# Designing a minibinder against VPS4-associated protein 1

The binder covers two neighboring surfaces on VPS4-associated protein 1 from Kazachstania heterogenica. One is a helical stretch rich in charged side chains. The other is a patch of strands and loops, where aromatic residues lie among charges. Every structure and binding outcome here is a computed prediction, and none comes from an experiment.

Target sequence: MNNEYIRRKVADKDIQLCLICHKLTSTVLFNKSGPDWIYSCDIHLDDNPQFVVPLHSDEYYKAVEELRCCQERLSQLNSKDEQSKSWDGWITTIFNKKREVEKNKNKDKDTIDEEIKDNNTGNSTSKADATPELVRKELQLKYDTALETMTMLQKQNKRFKLSDKIFQHRLQFHRDQKRRLHQLKKQEELMKREAANYSNTDPSELISKFNFPTAPKSSLE

Starting binder, 64 residues: GGSSEISAAFSAARDGELSRSEIYDLIELIMDNPPAFAAFIDDEDDDDDDEAISLYIALQRAVQ

Folding the sequences together gives this model.
Amino acid sequence: MNNEYIRRKVADKDIQLCLICHKLTSTVLFNKSGPDWIYSCDIHLDDNPQFVVPLHSDEYYKAVEELRCCQERLSQLNSKDEQSKSWDGWITTIFNKKREVEKNKNKDKDTIDEEIKDNNTGNSTSKADATPELVRKELQLKYDTALETMTMLQKQNKRFKLSDKIFQHRLQFHRDQKRRLHQLKKQEELMKREAANYSNTDPSELISKFNFPTAPKSSLE
Amino acid sequence: GGSSEISAAFSAARDGELSRSEIYDLIELIMDNPPAFAAFIDDEDDDDDDEAISLYIALQRAVQ
């Protein structure tokens, strides 16, 4: 049995108690490879790594990485702007100008290629002043697009992985269910054979065989 | 194969035509052959998937 559960909804007639809070829910985590199922309210599936971890697509993780990159680049641009505007900013700018001549290599590759393409219309505008503003606008657009993509994929996600501890309990429960099913089949077969063998069976004897079946403990505890 | 057998059994279960012994046999078939049940679920539309899963859960509860 693989550790992959798909969130599904069941009909109102089939609602059961949530494993965690014991309120009625129509939400089920279903595992095709068992099969196995767990009732859980939708709210317990969010930010609850002791219970479940969402299994996101590769596109989701690409969007998260793009968001992180854009955030870091925007934060760098904000720090430089604040440095330029402070009392210390004019001194730092003078010293960094000398040092940037020495370390041109790393910043030119990332900044110049994108800024030059977007600045095609700027004539009288200082390229230094317009370039950071255009880079910021482009990074903000990339950020907003990646955020929208990530949010959409997160909302659409139905795949979950149980925490290892809970999944091991589900594996054991699944084995116990198989064993219990086999016992129930044997008991049913025996009852049918005994019923077929008795003509005029004493009702008290049948009642004593059926009166005290022990109910199995529910897996939904 | 096994997917069509599961489909016929679910149709009979939906109509209330399975005996208790037949319900045990169906559950055992599914638990012993999860790929056949997974193929049956995947063959139906997403809306029908939820119905098949609900019926399987209901069968499991009825025998416990």

Helix 2 of the binder lies mainly along the target's helical stretch, from His174 to Glu188. Helices 3 and 4 cover the target's Phe30, Pro35 and Trp37, with its Arg8 and Lys32 nearby. Each design mutates the working design, meaning the best so far, and is compared with it.

## The target's helix and the region around its Trp37

Judged against the starting binder, Q60H is predicted to confer improved binding. Gln60, in binder helix 4, packs on the target's Trp37. Histidine keeps that contact while also packing against and hydrogen bonding to the target's Gln177, so its polar ring may help by spanning both surfaces. Elsewhere, binder Arg20 gains a salt bridge to target Glu188, while binder Ile27 and Glu28 lose packing. Q60H enters the working design.

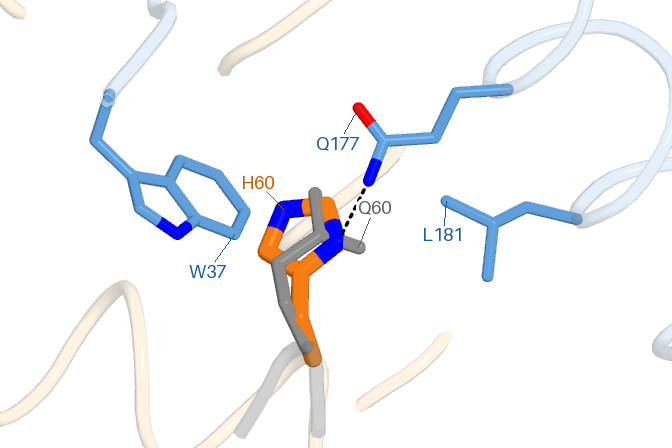
Q60H beside target Trp37, Gln177 and Leu181, with the old side chain gray, the new one orange and target residues blue. Dashes in these pictures mark polar contacts in a single prediction; the text counts only contacts that most of the models share.

In silico, E28D should leave affinity about the same. The shorter aspartate in binder helix 2 loses glutamate's salt bridge to the target's Lys185, and binder Met31 loses a backbone hydrogen bond to target Lys178. Both seem dispensable, perhaps because water competes well for such polar contacts. Glu28 stays.

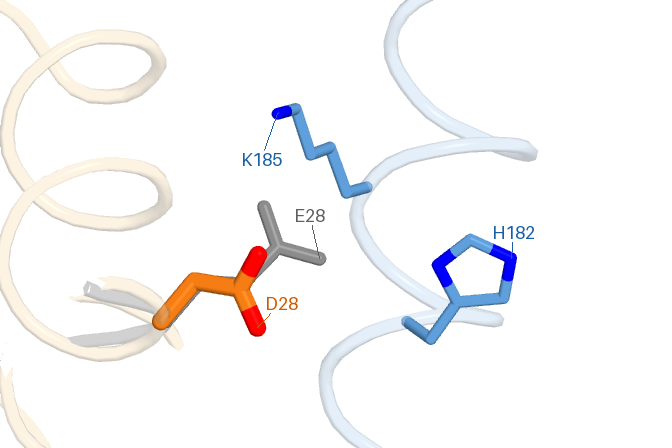
E28D near target His182 and Lys185.

Here's what I27L with I57F does to this binder: it sharply lowers predicted affinity. Leu27, in helix 2, packs on the target's Leu181, which isoleucine only grazes. Phe57, in helix 4, adds target Phe30 to the existing Trp37 contact, while binder His60 loses its hydrogen bond. The ring may fit poorly despite the added packing, but either mutation could be responsible. Both are dropped.

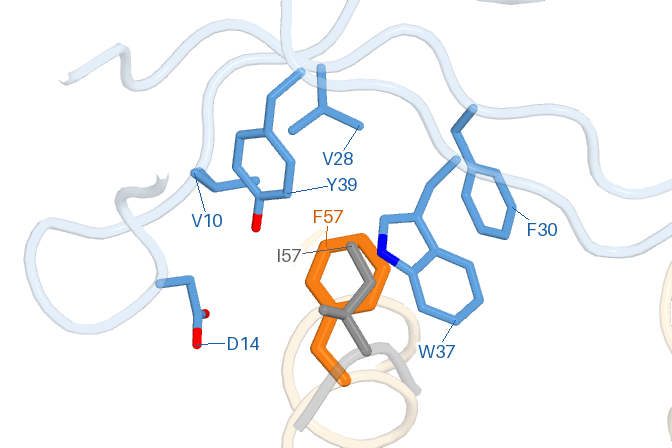
I57F among target Val10, Asp14, Val28, Phe30, Trp37 and Tyr39.

Against the working design, I53L with R61G is predicted to confer little change in binding. Both lie in binder helix 4. Leu53 keeps isoleucine's packing on the target's Arg8 and Phe30 and adds Val28. Gly61 gives up arginine's salt bridge to target Asp14 and its packing on Gln16. The effects may be small or may cancel, and neither mutation is kept.

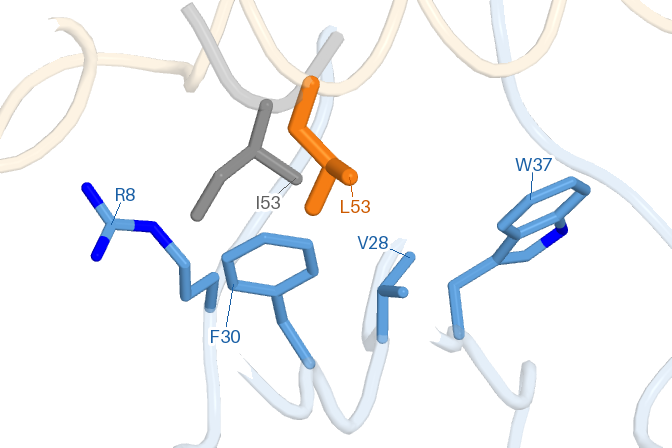
I53L beside target Arg8, Val28, Phe30 and Trp37.

## Along the target's Lys185, Arg8 and Pro35

In silico, Y24A should not appreciably alter affinity. Tyr24, in binder helix 2, lies across the target's Leu181, Leu184, Lys185 and Glu188, whereas alanine reaches only Lys185. Binder Ile27 and Glu28 regain packing, which may compensate, although His60 loses its hydrogen bond. A residue with a broad footprint can still be replaceable. The working design retains tyrosine.

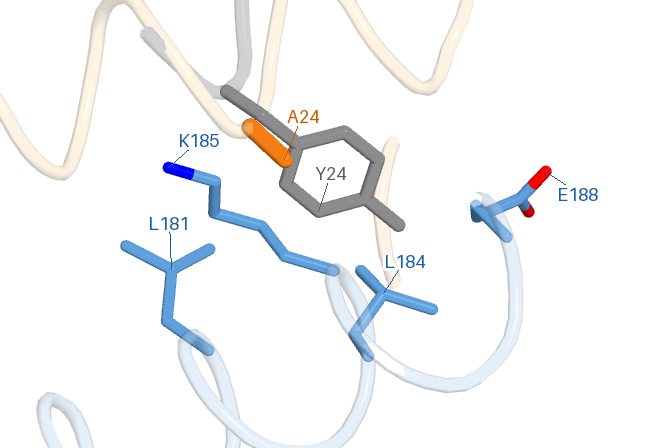
Y24A against target Leu181, Leu184, Lys185 and Glu188.

Here's what D50Q does: it leaves predicted affinity essentially unchanged. Asp50, in binder helix 4, packs on the target's Arg8, while the neutral glutamine merely brushes Lys9. Binder Asp49 still pairs with Arg8, which may make a second acid unnecessary. Asp50 stays.

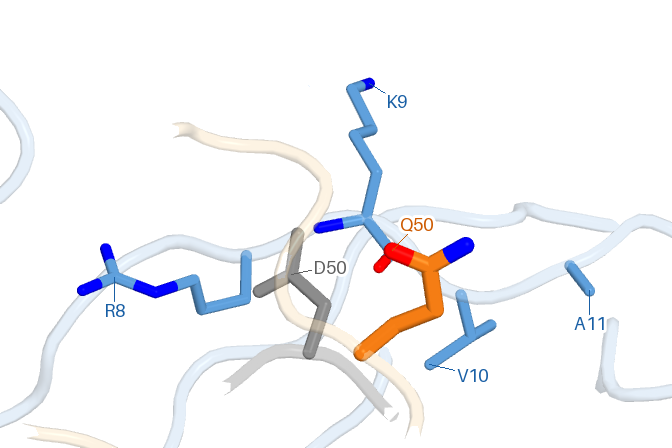
D50Q near target Arg8, Lys9, Val10 and Ala11.

Compared with the working design, I53L with Q64S is expected to bind about as well. Binder Leu53 again adds the target's Val28 to its contacts. At the binder's C-terminus, serine loses glutamine's faint contact with target Gln177. Two neutral results with Leu53 suggest that leucine is tolerated but offers no advantage. Neither mutation is adopted.

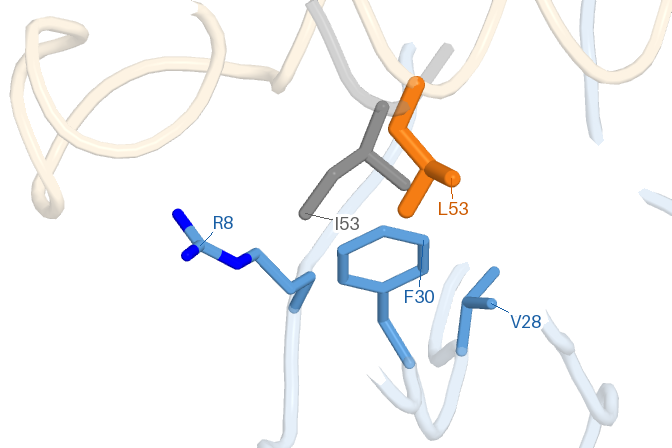
I53L beside target Arg8, Val28 and Phe30.

In silico, A38L with Y56N should lower affinity greatly. Before mutation, Ala38 in binder helix 3 packs on the target's Lys32, and Tyr56 in helix 4 packs on its Pro35 and Trp37. The variant cannot be placed reliably, so its contacts are unknown. Aromatic rings pack well on proline and tryptophan, making the loss of tyrosine a plausible cause, though leucine may contribute. Both are discarded.

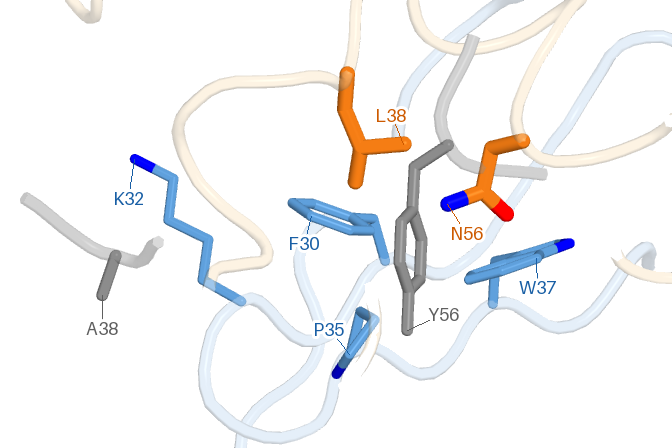
Y56N and A38L with target Phe30, Lys32, Pro35 and Trp37.

## The target's outer charges and aromatic patch

Here's what S21E with D49E does: it raises predicted affinity. Ser21, in binder helix 2, has no stable contact, whereas glutamate forms a salt bridge to the target's Lys192, despite lying near the like-charged Glu189. In helix 4, Glu49 keeps aspartate's salt bridge to target Arg8 and adds packing. Binder Tyr24 also gains a hydrogen bond to target Glu188. Longer reach may help at either site, and both mutations are carried forward.

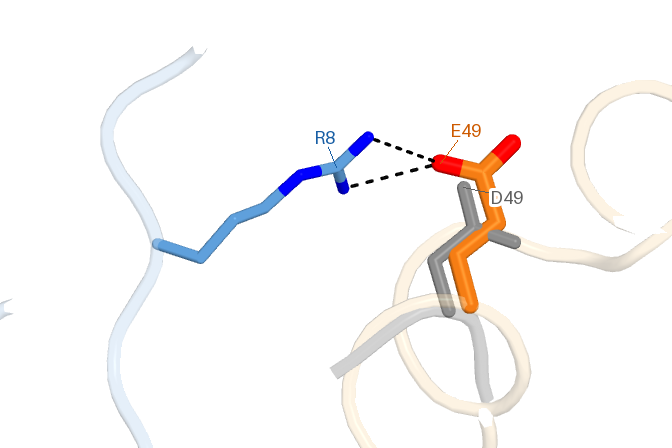
D49E beside target Arg8.

Judged against this new working design, P34I with I57L is predicted to confer much weaker binding. In binder helix 3, Pro34 packs on the target's Ser33 and Gly34, but isoleucine touches only Ser33. Leu57 adds target Val28 and Tyr39 to Trp37. Meanwhile, binder Ile30 loses target Pro35, and binder Asp32 loses its salt bridge to target Lys178. Either mutation may unsettle the fit against the target's loop, and neither is kept.

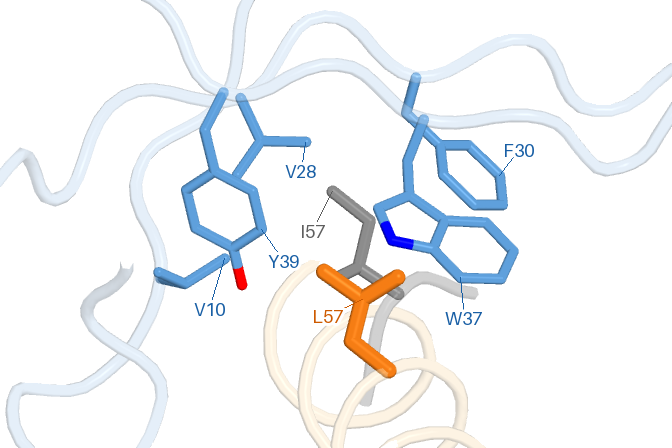
I57L among target Val10, Val28, Phe30, Trp37 and Tyr39.

In silico, F37L with I53D should reduce affinity steeply. Binder Phe37, in helix 3, normally packs on the target's Phe30 and Pro35, and binder Ile53 on its Arg8 and Phe30. No dependable model of the new complex emerges. Shrinking one partner of Phe30 and charging the other probably disrupts this hydrophobic cluster, even with Arg8 available to pair with aspartate. Both original residues stay.

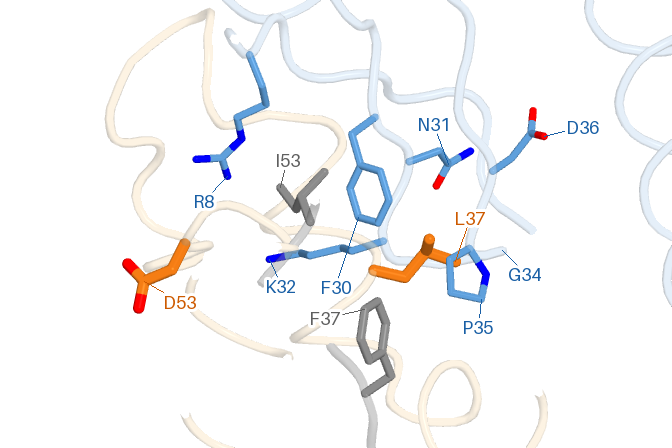
F37L and I53D, laid onto the earlier design's pose, near target Arg8, Phe30, Lys32 and Pro35.

Here's what I57R with Q64V does: it causes a large fall in predicted affinity. Binder Arg57 still packs on the target's Trp37 and forms a salt bridge to Asp14, but binder Arg61 loses its own bridge to that residue. Terminal Val64 replaces glutamine's faint contacts with packing on target Arg180 and Leu181 and a backbone hydrogen bond to Arg180. A charge in isoleucine's hydrophobic setting may be costly, although the pair cannot be separated. Both are dropped.

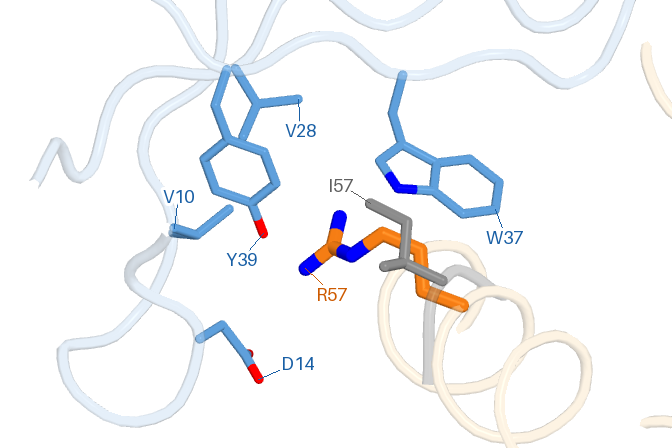
I57R among target Val10, Asp14, Val28, Trp37 and Tyr39.

Relative to the working design, F37M with S54D is predicted to confer diminished binding. Binder Met37 loses the ring's packing on the target's Phe30 and only skims Pro35. In helix 4, Ser54 lightly touches target Val10, Ala11 and Asp14, and aspartate brings a like charge close to Asp14. Lost packing and repulsion are both plausible causes. Neither mutation is retained.

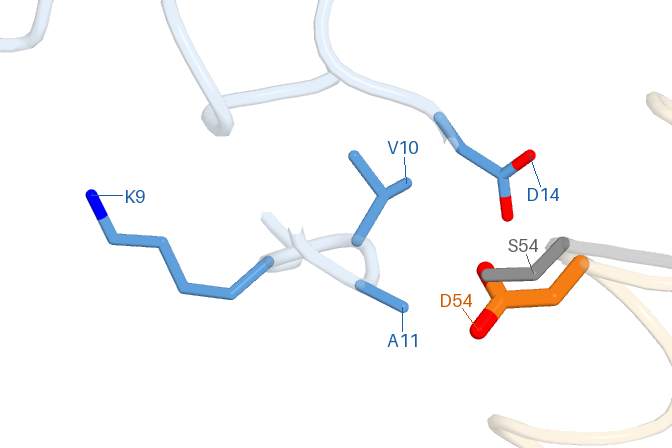
S54D near target Lys9, Val10, Ala11 and Asp14.

## Around the target's Glu188, Arg8 and His182

In silico, Y24H with A38I should make little difference to affinity. Binder His24 keeps only the target's Leu184, losing tyrosine's Lys185 and Glu188 contacts. Binder Ile38 adds target Ser33 to alanine's Lys32 contact. This tolerance of bulk at position 38 points, without proof, toward Y56N as the cause of the earlier drop with A38L. The working design is unchanged.

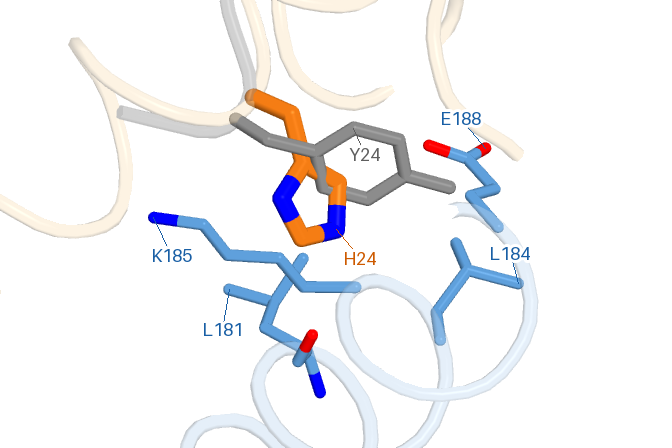
Y24H against target Leu181, Leu184, Lys185 and Glu188.

Here's what E49V with I53V does: it increases predicted affinity. Binder Val49 packs on the target's Arg8 without glutamate's salt bridge, and Val53 keeps target Phe30 while releasing Arg8. Binder Asp46 now forms a salt bridge to Arg8, Asp50 packs on it, and Ser54 packs on target Val10. The smaller side chains may let helix 4 settle more favorably while neighbors satisfy the arginine's charge. Both join the working design, with the credit undivided.

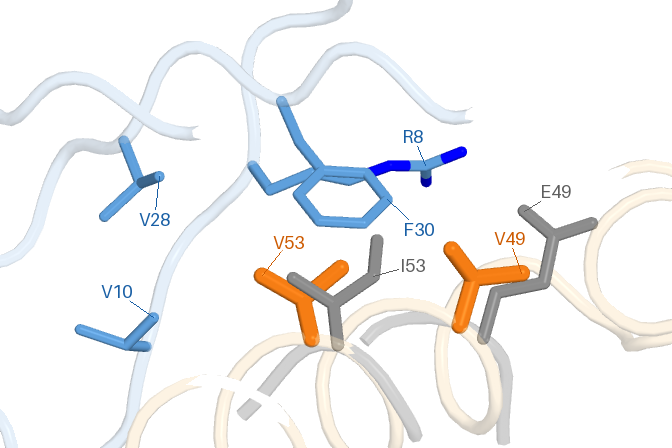
I53V and E49V beside target Arg8, Val10, Val28 and Phe30.

Judged against that working design, E28Q is predicted to confer no real change in binding. Binder Glu28 hydrogen bonds to the target's His182 and forms a salt bridge to Lys185. Glutamine keeps only Lys185, through packing and a hydrogen bond. As with E28D, the salt bridge appears optional. Glu28 stays.

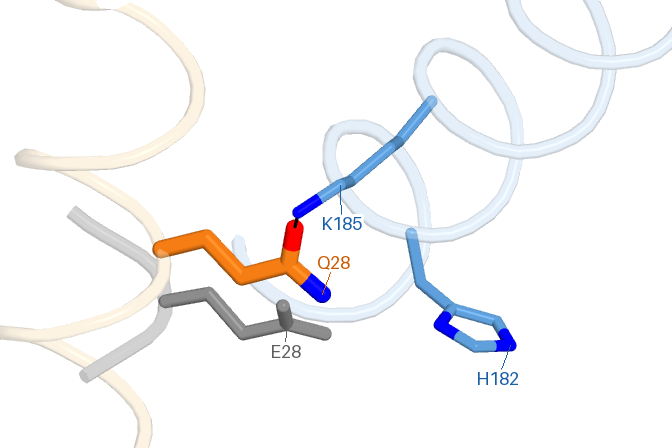
E28Q near target His182 and Lys185.

## What the target wants from a binder

The best design overall carries S21E, D49V (by way of glutamate), I53V and Q60H. It is predicted to bind far better than the starting binder, with a confidently modelled interface.

Its sequence: GGSSEISAAFSAARDGELSREEIYDLIELIMDNPPAFAAFIDDEDDDDVDEAVSLYIALHRAVQ

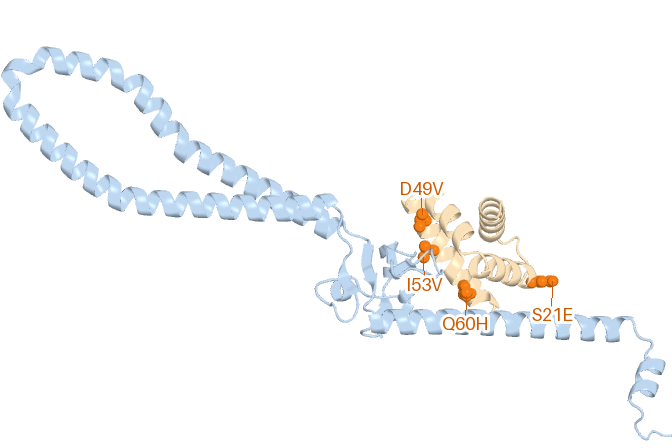
The whole final complex, with the target pale blue, the binder pale orange and side chains that differ from the start as orange spheres.

The predictions favor a hydrophobic core over the target's Phe30, Pro35 and Trp37: aromatic rings at binder positions 37 and 56, isoleucine at 57 and an aliphatic residue, best seen as valine, at 53. Pro34 is worth keeping against the target's loop. These preferences are inferred from paired mutations. Histidine at binder position 60, beside target Trp37, is the only gain isolated to one mutation, though its hydrogen bond to Gln177 does not persist.

Around that core, the predictions favor binder Glu21 facing target Lys192, and Val49 against target Arg8 with the binder's Asp46 and Asp50 supplying the charge. Binder positions 24, 28 and 50 tolerate the replacements tried. The models argue against removing the core rings, charging binder positions 53 or 57, and placing an acid at 54 beside target Asp14. Added contacts alone are a poor guide, since every design that replaces Ile57 gains some and is still predicted to bind much more weakly.